Annotated trials of a nanobody against a rhodanese-like domain

The target is a rhodanese-like domain-containing protein from Bacteroidota, and the sequence below may be only one domain of it. Rhodanese-like domains are best known from enzymes that transfer sulfur. The binder is a nanobody, a single antibody domain that recognizes its target mainly through three loops, CDR1, CDR2 and CDR3. Residues are numbered sequentially along each chain as shown. All structures and all changes in binding described here were computed, not measured.

Target sequence: MITEESLRQFGVLIHEVRNVSSDEALALLSDGAVILDVRPLFESEYRRFDVKDVIYAPAEGYEYWVKNLPFDRCLIVADASGLKSRTIASRLLADGFRMVVNLSGGLVDWERRGAPVIVDKSKQLMGSCLCQLKPFYYKKRRE

The site combines helical residues (Tyr62, Glu63, Val66, Lys67, Asn68, Ala94 and Asp95) with loop residues (Met1, Leu69, Phe71, Asp72, Gly96, Phe97 and Arg98). It therefore offers a greasy surface, centered on Phe71 and Phe97, with charged groups around it.

Starting binder sequence: QVQLQESGGGLVQAGGSLRLSCAASGNSFVLNVAGWYRQAPGKEREFVAAILVRDIKPYADSVKGRFTISRDNAKNTVYLQMNSLKPEDTAVYYCASLKYDYWGQGTQVTVSS

This is the structural model for those sequences.
Amino acid sequence: MITEESLRQFGVLIHEVRNVSSDEALALLSDGAVILDVRPLFESEYRRFDVKDVIYAPAEGYEYWVKNLPFDRCLIVADASGLKSRTIASRLLADGFRMVVNLSGGLVDWERRGAPVIVDKSKQLMGSCLCQLKPFYYKKRRE
Amino acid sequence: QVQLQESGGGLVQAGGSLRLSCAASGNSFVLNVAGWYRQAPGKEREFVAAILVRDIKPYADSVKGRFTISRDNAKNTVYLQMNSLKPEDTAVYYCASLKYDYWGQGTQVTVSS
């Protein structure tokens, strides 16, 4: 069972928010942590963490979902890059949650390091800018 | 030194209700982030409910809809209203000041079938 004390042995504190790697996050998940994915739902519908326990909680809905978060589980706050998720993690800590960490590098680093991801290419957004909303569909399979 | 004192425990029939109180002596701000935990014989202590800075009130799944946590800052007291009690709610209930890691001595709740 994850405790505040055991959690201090993971990751690195940055501006009073603990940041963990994908490997550390996987270890925490095996011990009962849950990912709090704060990306917009259209992103998580397309590409998401392939782990058992994920709460989908878009950042803009904070006041709705914060009331229903598990208090006795470690929350691994995550987004695409680890930046907005760190802000949300800080907000949760200020509100009195005790076992909160940020996923360093977000889903991007998670996937780069080989951690499991689910991709549903049928949900890929069409048309992209520098923010890369362009479809990545290279070849269509008939099967 | 701050002391936390639980009260309101006892024996109750299944389906009944109890209200636990946790009073803090001294500094009224020690219950700004407060919680209730319980421990049944032979089990690990488990979270029941908390009341946080902006009155955010997380509950354990096993008690949602049946238990209500509240706070009276003027009386420096936190309450746990327990309704629809079940035999599995039988435990020693502990109040905690979570910001300062202060704990009460516990109050026994026994729910008979």

In the starting model, CDR2 did most of the work. Binder Ala50, Leu52 and Pro58 lay against target Phe71, and Leu52 also reached Asp95, Gly96 and Phe97. Binder Val53 and Ile56 covered Asp95, with Ile56 touching Val66 too, while Arg54 formed salt bridges with Glu63 and Asp95. Framework residue Phe47 and CDR3 residue Leu98 completed the contact around Phe71. Each trial below changed the best design so far.

1. Trial 1 made the replacement R54Y in CDR2. Affinity for the target after R54Y: greatly reduced, by prediction. Binder Arg54 had paired its positive charge with target Glu63 and Asp95. With Tyr54, the model no longer gave a trustworthy placement of the binder. A likely reason is that tyrosine, being neutral, cannot replace those salt bridges. The starting design remained the best design so far.

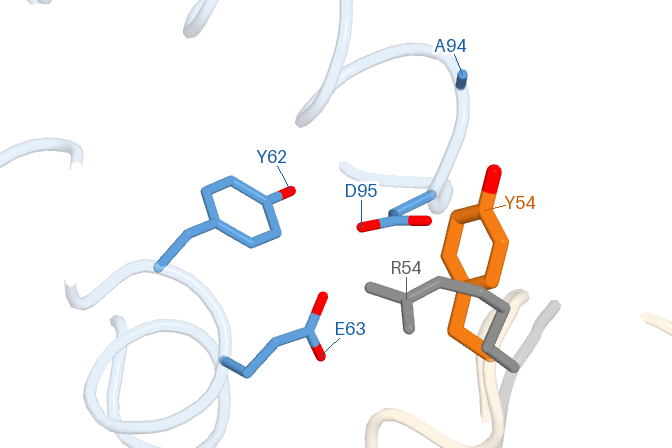
R54Y laid onto the earlier design's pose, near target Tyr62, Glu63, Ala94 and Asp95, with the old side chain gray, the new one orange and the target's residues blue. In every panel, a dashed line is a polar contact in that particular model; the text goes by what most predictions agree on, which may be fewer bonds.

2. Trial 2 made the replacement K99E in CDR3. With K99E in place, recognition of the target was predicted to improve. Binder Lys99 had made no lasting contact with the target, whereas Glu99 came just within reach of target Arg98. The gain may reflect charge: a negative side chain suits a neighboring arginine better than a positive one does. The variant became the best design so far.

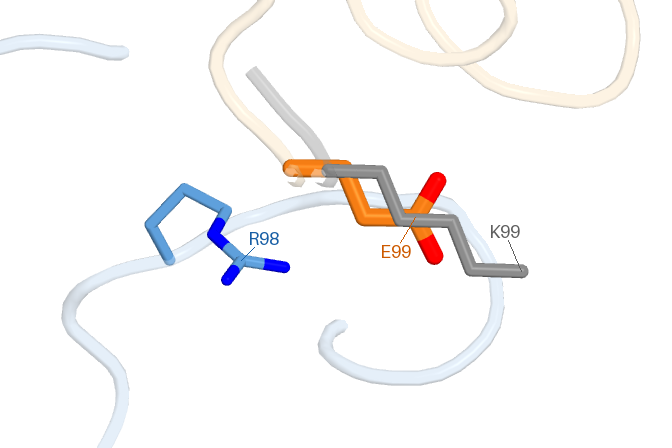
K99E in close-up, with target Arg98.

3. Trial 3 made the replacement K57R in CDR2. K57R left the predicted hold of the binder on the target looser than that of the best design so far. Binder Lys57 had made only a faint contact with target Lys67, and Arg57 made none that lasted. Both side chains are positively charged, so charge alone does not account for the result, and the loss of so slight a contact explains little. The design carrying Glu99 was kept.

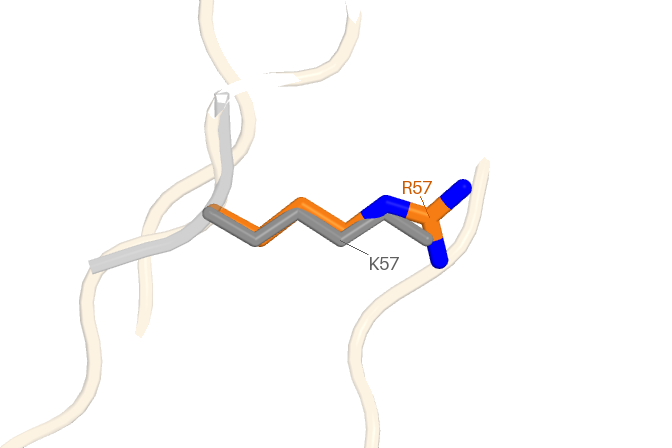
K57R in close-up, with no target residue near enough to be drawn.

4. Trial 4 made two replacements in CDR2, I56D and K57Y. According to the structural model, the pair greatly decreased binding to the target. Binder Ile56 had rested against target Val66, Asp95 and Phe97, beside the lightly touching Lys57. Neither new residue could be placed reliably. Asp56 would bring a negative charge to a partly greasy spot that also holds the target's own Asp95, which may have hurt, but the trial cannot divide the loss between the two replacements. The best design so far stayed the same.

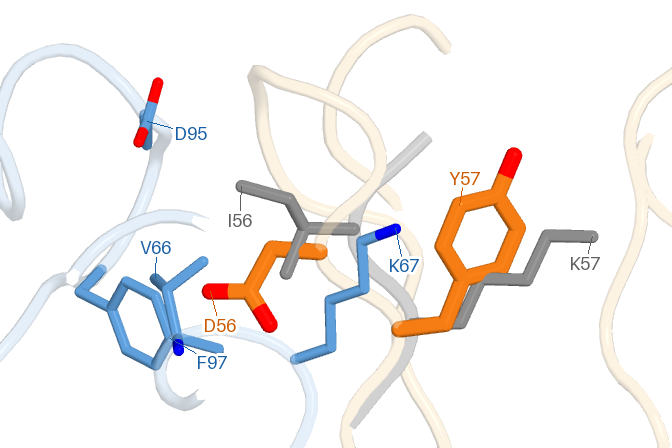
I56D and K57Y laid onto the earlier design's pose, near target Val66, Lys67, Asp95 and Phe97.

5. Trial 5 made the replacement V53A in CDR2. The V53A variant of the binder was predicted to lose affinity. The listed contacts did not change: both Val53 and Ala53 touched target Asp95 and kept a hydrogen bond to it from backbone to backbone. The smaller alanine side chain probably covers less of the surface, though the contacts themselves do not show this. Val53 was retained.

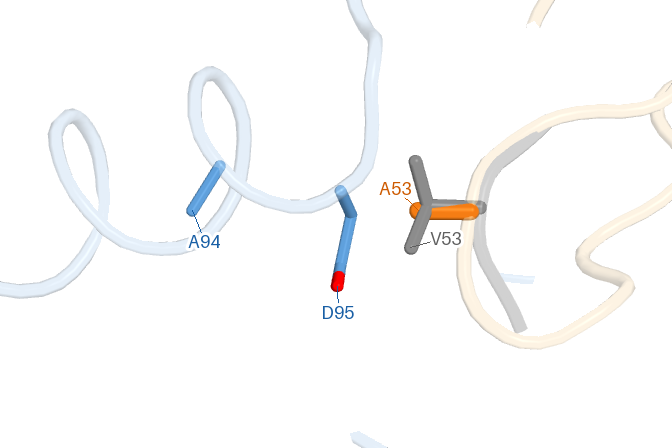
V53A in close-up, with target Ala94 and Asp95.

6. Trial 6 made the replacement P58L in CDR2. Predicted affinity of the binder for the target following P58L, with the best design so far as reference, increased greatly. Binder Pro58 had touched only target Phe71. Leu58 kept that contact and added Lys67 and Phe97, while binder Val33 gained a contact with target Gly96. The larger, flexible greasy side chain seems to suit this aromatic patch better than proline. The variant became the best design so far.

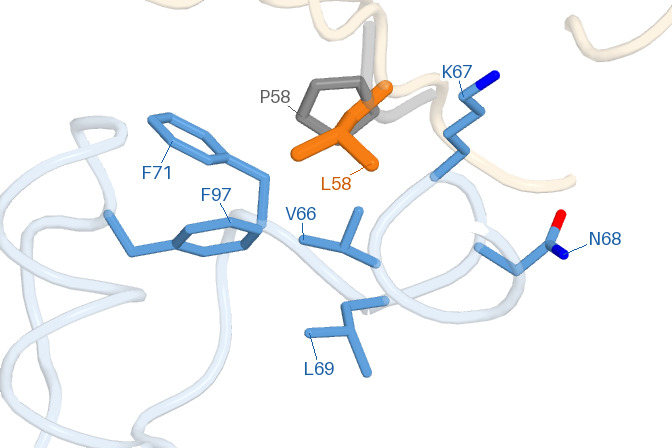
P58L in close-up, with target Val66, Lys67, Asn68, Leu69, Phe71 and Phe97.

7. Trial 7 made the replacement E99K in CDR3, restoring the starting residue at that position. Affinity for the target after E99K: reduced, by prediction. The light contact between binder Glu99 and target Arg98 disappeared, although binder Leu98 now lay against Arg98. As in trial 2, the result fits a preference for negative charge near this arginine, now seen with Leu58 present. Glu99 was kept.

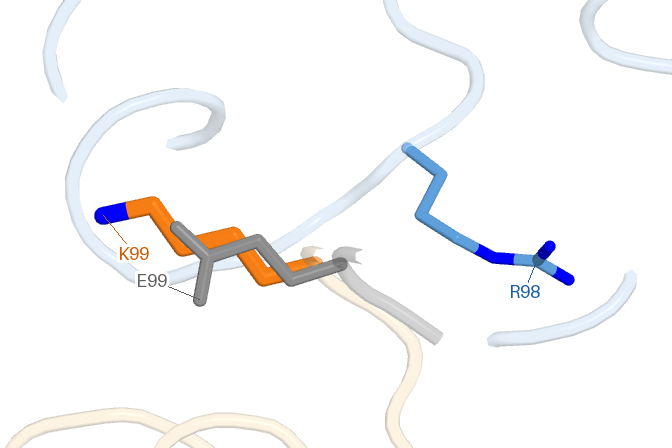
E99K in close-up, with target Arg98.

8. Trial 8 made two replacements in CDR2, L52I and L58N. With both made, recognition of the target was predicted to deteriorate greatly. Binder Leu52 had covered target Phe71, Asp95, Gly96 and Phe97, and Leu58 had covered Lys67, Phe71 and Phe97. The variant gave no dependable placement for either new residue. Asparagine is polar and may fit poorly against the two phenylalanines, but this trial alone cannot separate its effect from that of Ile52. The design with Leu52 and Leu58 was kept.

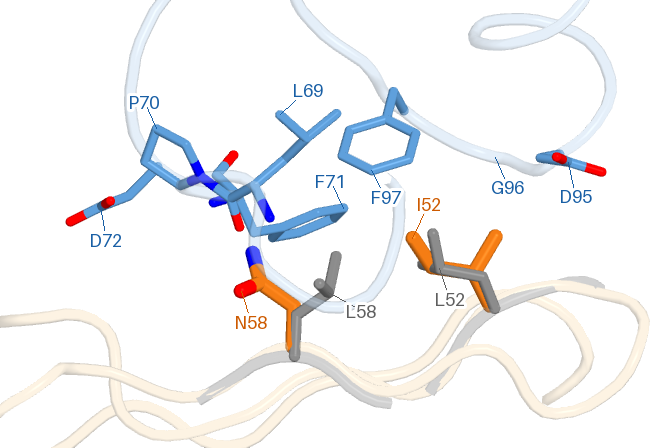
L52I and L58N laid onto the earlier design's pose, near target Leu69, Pro70, Phe71, Asp72, Asp95, Gly96 and Phe97.

9. Trial 9 made the replacements L31F in CDR1 and L52I in CDR2. Together, L31F and L52I left the predicted hold of the binder on the target tighter than that of the best design so far. Position 31 had no lasting target contact before or after, and Ile52 touched the same four target residues as Leu52. Elsewhere, the backbone of binder Leu98 gained a hydrogen bond to target Arg98. That bond may contribute, but the contacts do not show which replacement mattered. The double variant became the best design so far.

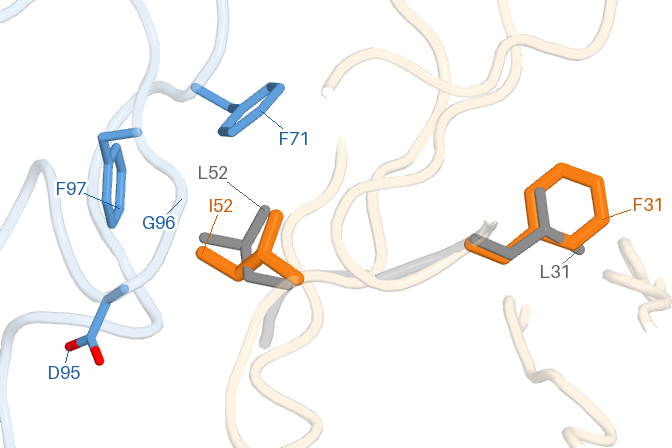
L31F and L52I in close-up, with target Phe71, Asp95, Gly96 and Phe97.

10. Trial 10 made the replacement I52H in CDR2. According to the structural model, I52H greatly decreased binding to the target. Binder Ile52 had covered target Phe71, Asp95, Gly96 and Phe97, and no reliable arrangement was found with His52. Histidine is more polar than isoleucine, which probably makes it a poor match for the greasy part of this surface. Ile52 was kept.

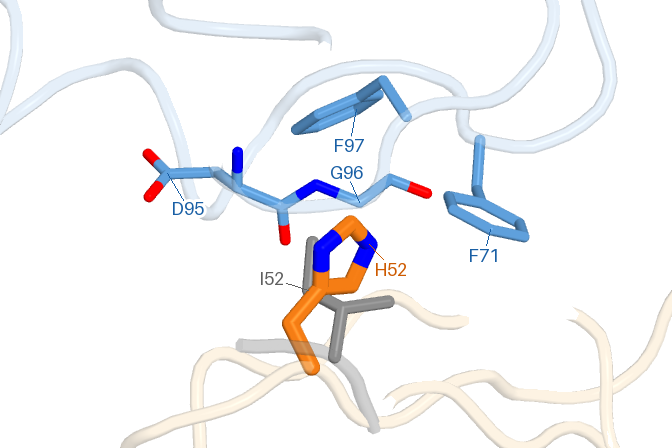
I52H laid onto the earlier design's pose, near target Phe71, Asp95, Gly96 and Phe97.

11. Trial 11 made the replacement I52N at the same CDR2 position. The I52N variant of the binder was predicted to lose a great deal of affinity. The contacts of binder Ile52 with target Phe71, Asp95, Gly96 and Phe97 again had no dependable successor. Asparagine is also polar, so the likely reason is the same as for histidine. The best design so far did not change.

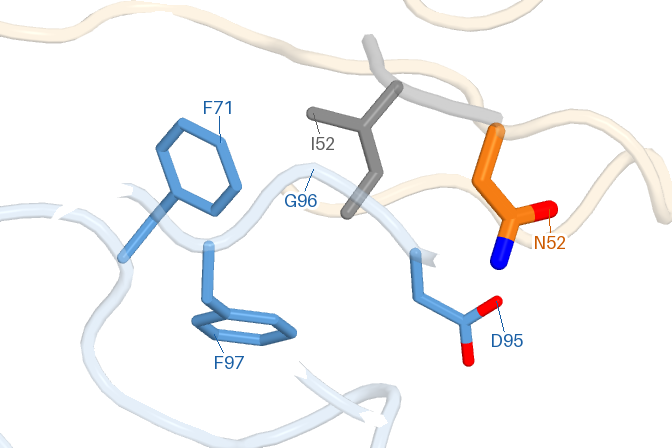
I52N in close-up, with target Phe71, Asp95, Gly96 and Phe97.

12. Trial 12 made two replacements in CDR2, I52L and L58A. Predicted affinity of the binder for the target following them, with the best design so far as reference, decreased. Leu52 kept target Phe71, Gly96 and Phe97 but lost Asp95. Ala58 kept only Phe71, where Leu58 had also touched Lys67, Leu69 and Phe97. The short alanine side chain plausibly leaves part of the patch uncovered, although the two effects were not separated. Ile52 and Leu58 stayed.

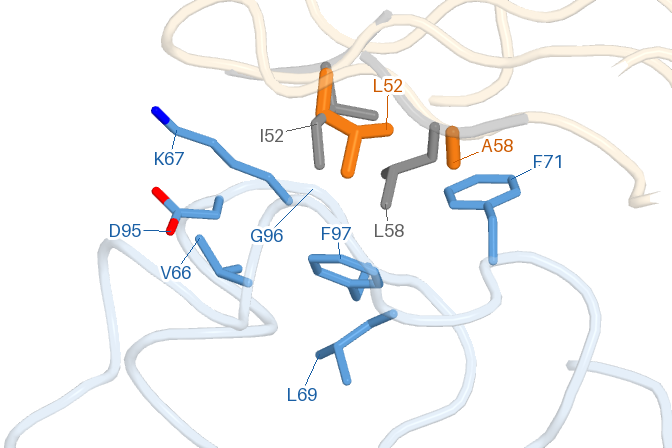
I52L and L58A in close-up, with target Val66, Lys67, Leu69, Phe71, Asp95, Gly96 and Phe97.

13. Trial 13 made two replacements in CDR2, A50T and L58I. Affinity for the target after A50T and L58I: greatly reduced, by prediction. Thr50 still touched target Phe71, as Ala50 had. Ile58 kept Lys67, Phe71 and Phe97 but lost Leu69, and binder Ile52 lost Gly96. These modest changes do not fully explain so large a drop, and the trial does not show which replacement caused it. Ala50 and Leu58 were kept.

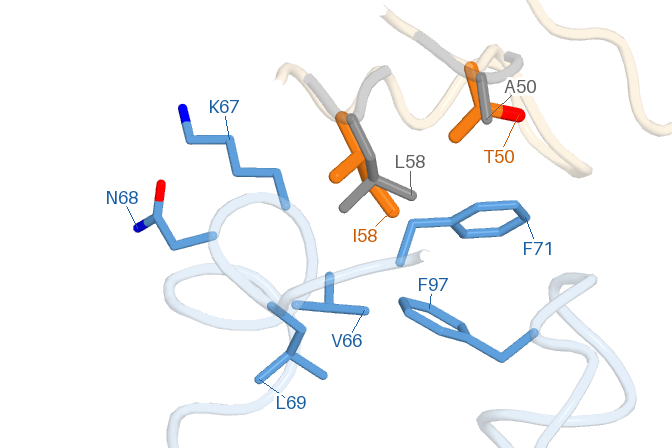
A50T and L58I in close-up, with target Val66, Lys67, Asn68, Leu69, Phe71 and Phe97.

14. Trial 14 made the replacement R54N in CDR2. With R54N in place, recognition of the target was predicted to deteriorate greatly. The salt bridges from binder Arg54 to target Glu63 and Asp95 were gone, leaving Asn54 with a slight contact to Asp95. Binder Ile52 also lost Gly96, while Leu98 gained a contact with Arg98. Asparagine carries no charge, so the lost pairing is the likeliest reason, as with tyrosine in trial 1. Arg54 was kept.

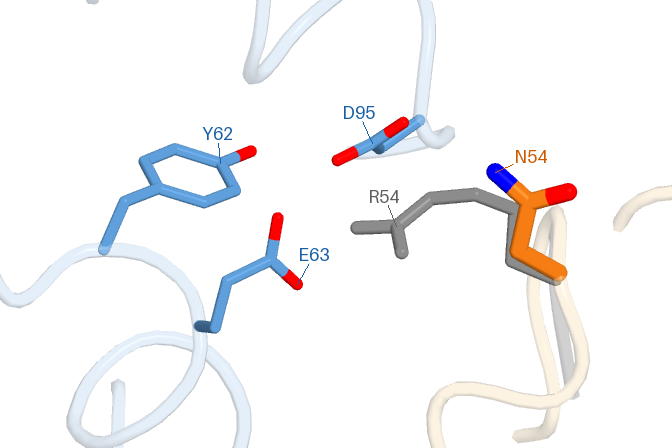
R54N in close-up, with target Tyr62, Glu63 and Asp95.

15. Trial 15 made the replacements I52T in CDR2 and L98W in CDR3. Together, I52T and L98W left the predicted hold of the binder on the target much looser than that of the best design so far. Binder Ile52 had covered Phe71, Asp95, Gly96 and Phe97, while Leu98 had touched Phe71 and bonded to Arg98 through its backbone. Neither new residue had a reliable position. Threonine is more polar than isoleucine and tryptophan much larger than leucine. Either could be at fault. The best design so far remained in place.

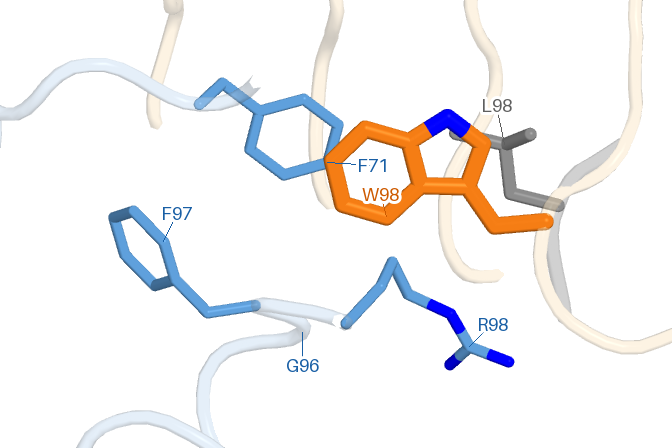
L98W, made together with I52T, laid onto the earlier design's pose near target Phe71, Gly96, Phe97 and Arg98.

16. Trial 16 made the replacement V53F in CDR2. According to the structural model, V53F greatly decreased binding to the target. Binder Val53 had touched target Asp95 and shared a backbone-to-backbone hydrogen bond with it, but Phe53 gave no trustworthy placement. Phenylalanine is much bulkier than valine and may not fit here. Val53 was kept.

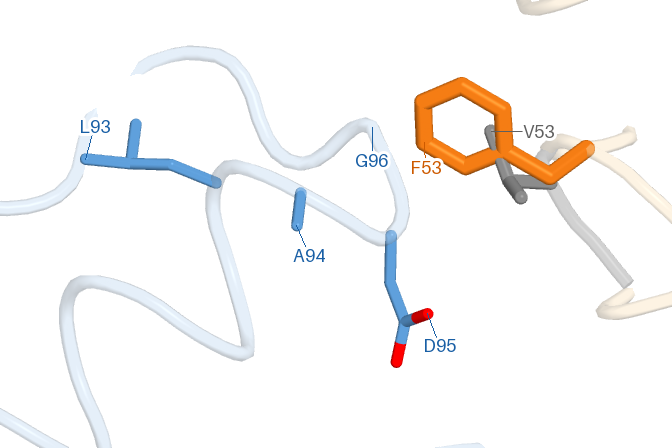
V53F laid onto the earlier design's pose, near target Leu93, Ala94, Asp95 and Gly96.

The overall best was therefore the design from trial 9, which carries K99E, P58L, L31F and L52I. Its binding was predicted to be far better than that of the starting design.

Final binder sequence: QVQLQESGGGLVQAGGSLRLSCAASGNSFVFNVAGWYRQAPGKEREFVAAIIVRDIKLYADSVKGRFTISRDNAKNTVYLQMNSLKPEDTAVYYCASLEYDYWGQGTQVTVSS

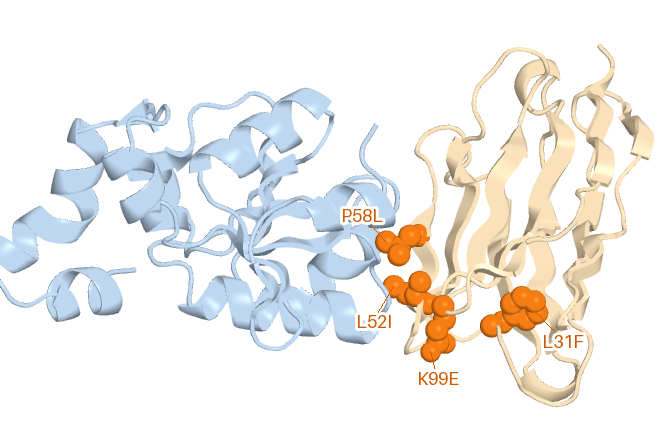
The whole final complex, with the target pale blue, the binder pale orange and the side chains that differ from the start shown as orange spheres.

What this target wants from a binder, as far as the predictions go, is a greasy CDR2 surface anchored by one positive charge. At position 58, they favor leucine, which spreads over Lys67, Leu69, Phe71 and Phe97. It clearly outdid proline, while asparagine, alanine and isoleucine appeared only in losing pairs. At position 52, they favor a greasy residue and argue against histidine and asparagine. Threonine failed only alongside another change, and the choice between isoleucine and leucine was never isolated.

Position 54 needs arginine to pair with Glu63 and Asp95, since neutral tyrosine and asparagine both fared much worse. Position 53 favors valine over both the smaller alanine and the bulkier phenylalanine. At position 99, glutamate was preferred to lysine in both directions, so a negative charge near Arg98 seems worth keeping. Lysine at 57 did better than arginine, for reasons the contacts leave unclear.

Other lessons are weaker. Ile56, Ala50 and Leu98 are sensible to keep, but their replacements were tested only in pairs. The value of Phe31 is likewise unresolved, and Phe47, which touches Phe71 and Asp72, was never varied. Overall, the predictions advise against putting polar side chains over Phe71 and Phe97, or giving up the charge that faces Glu63 and Asp95.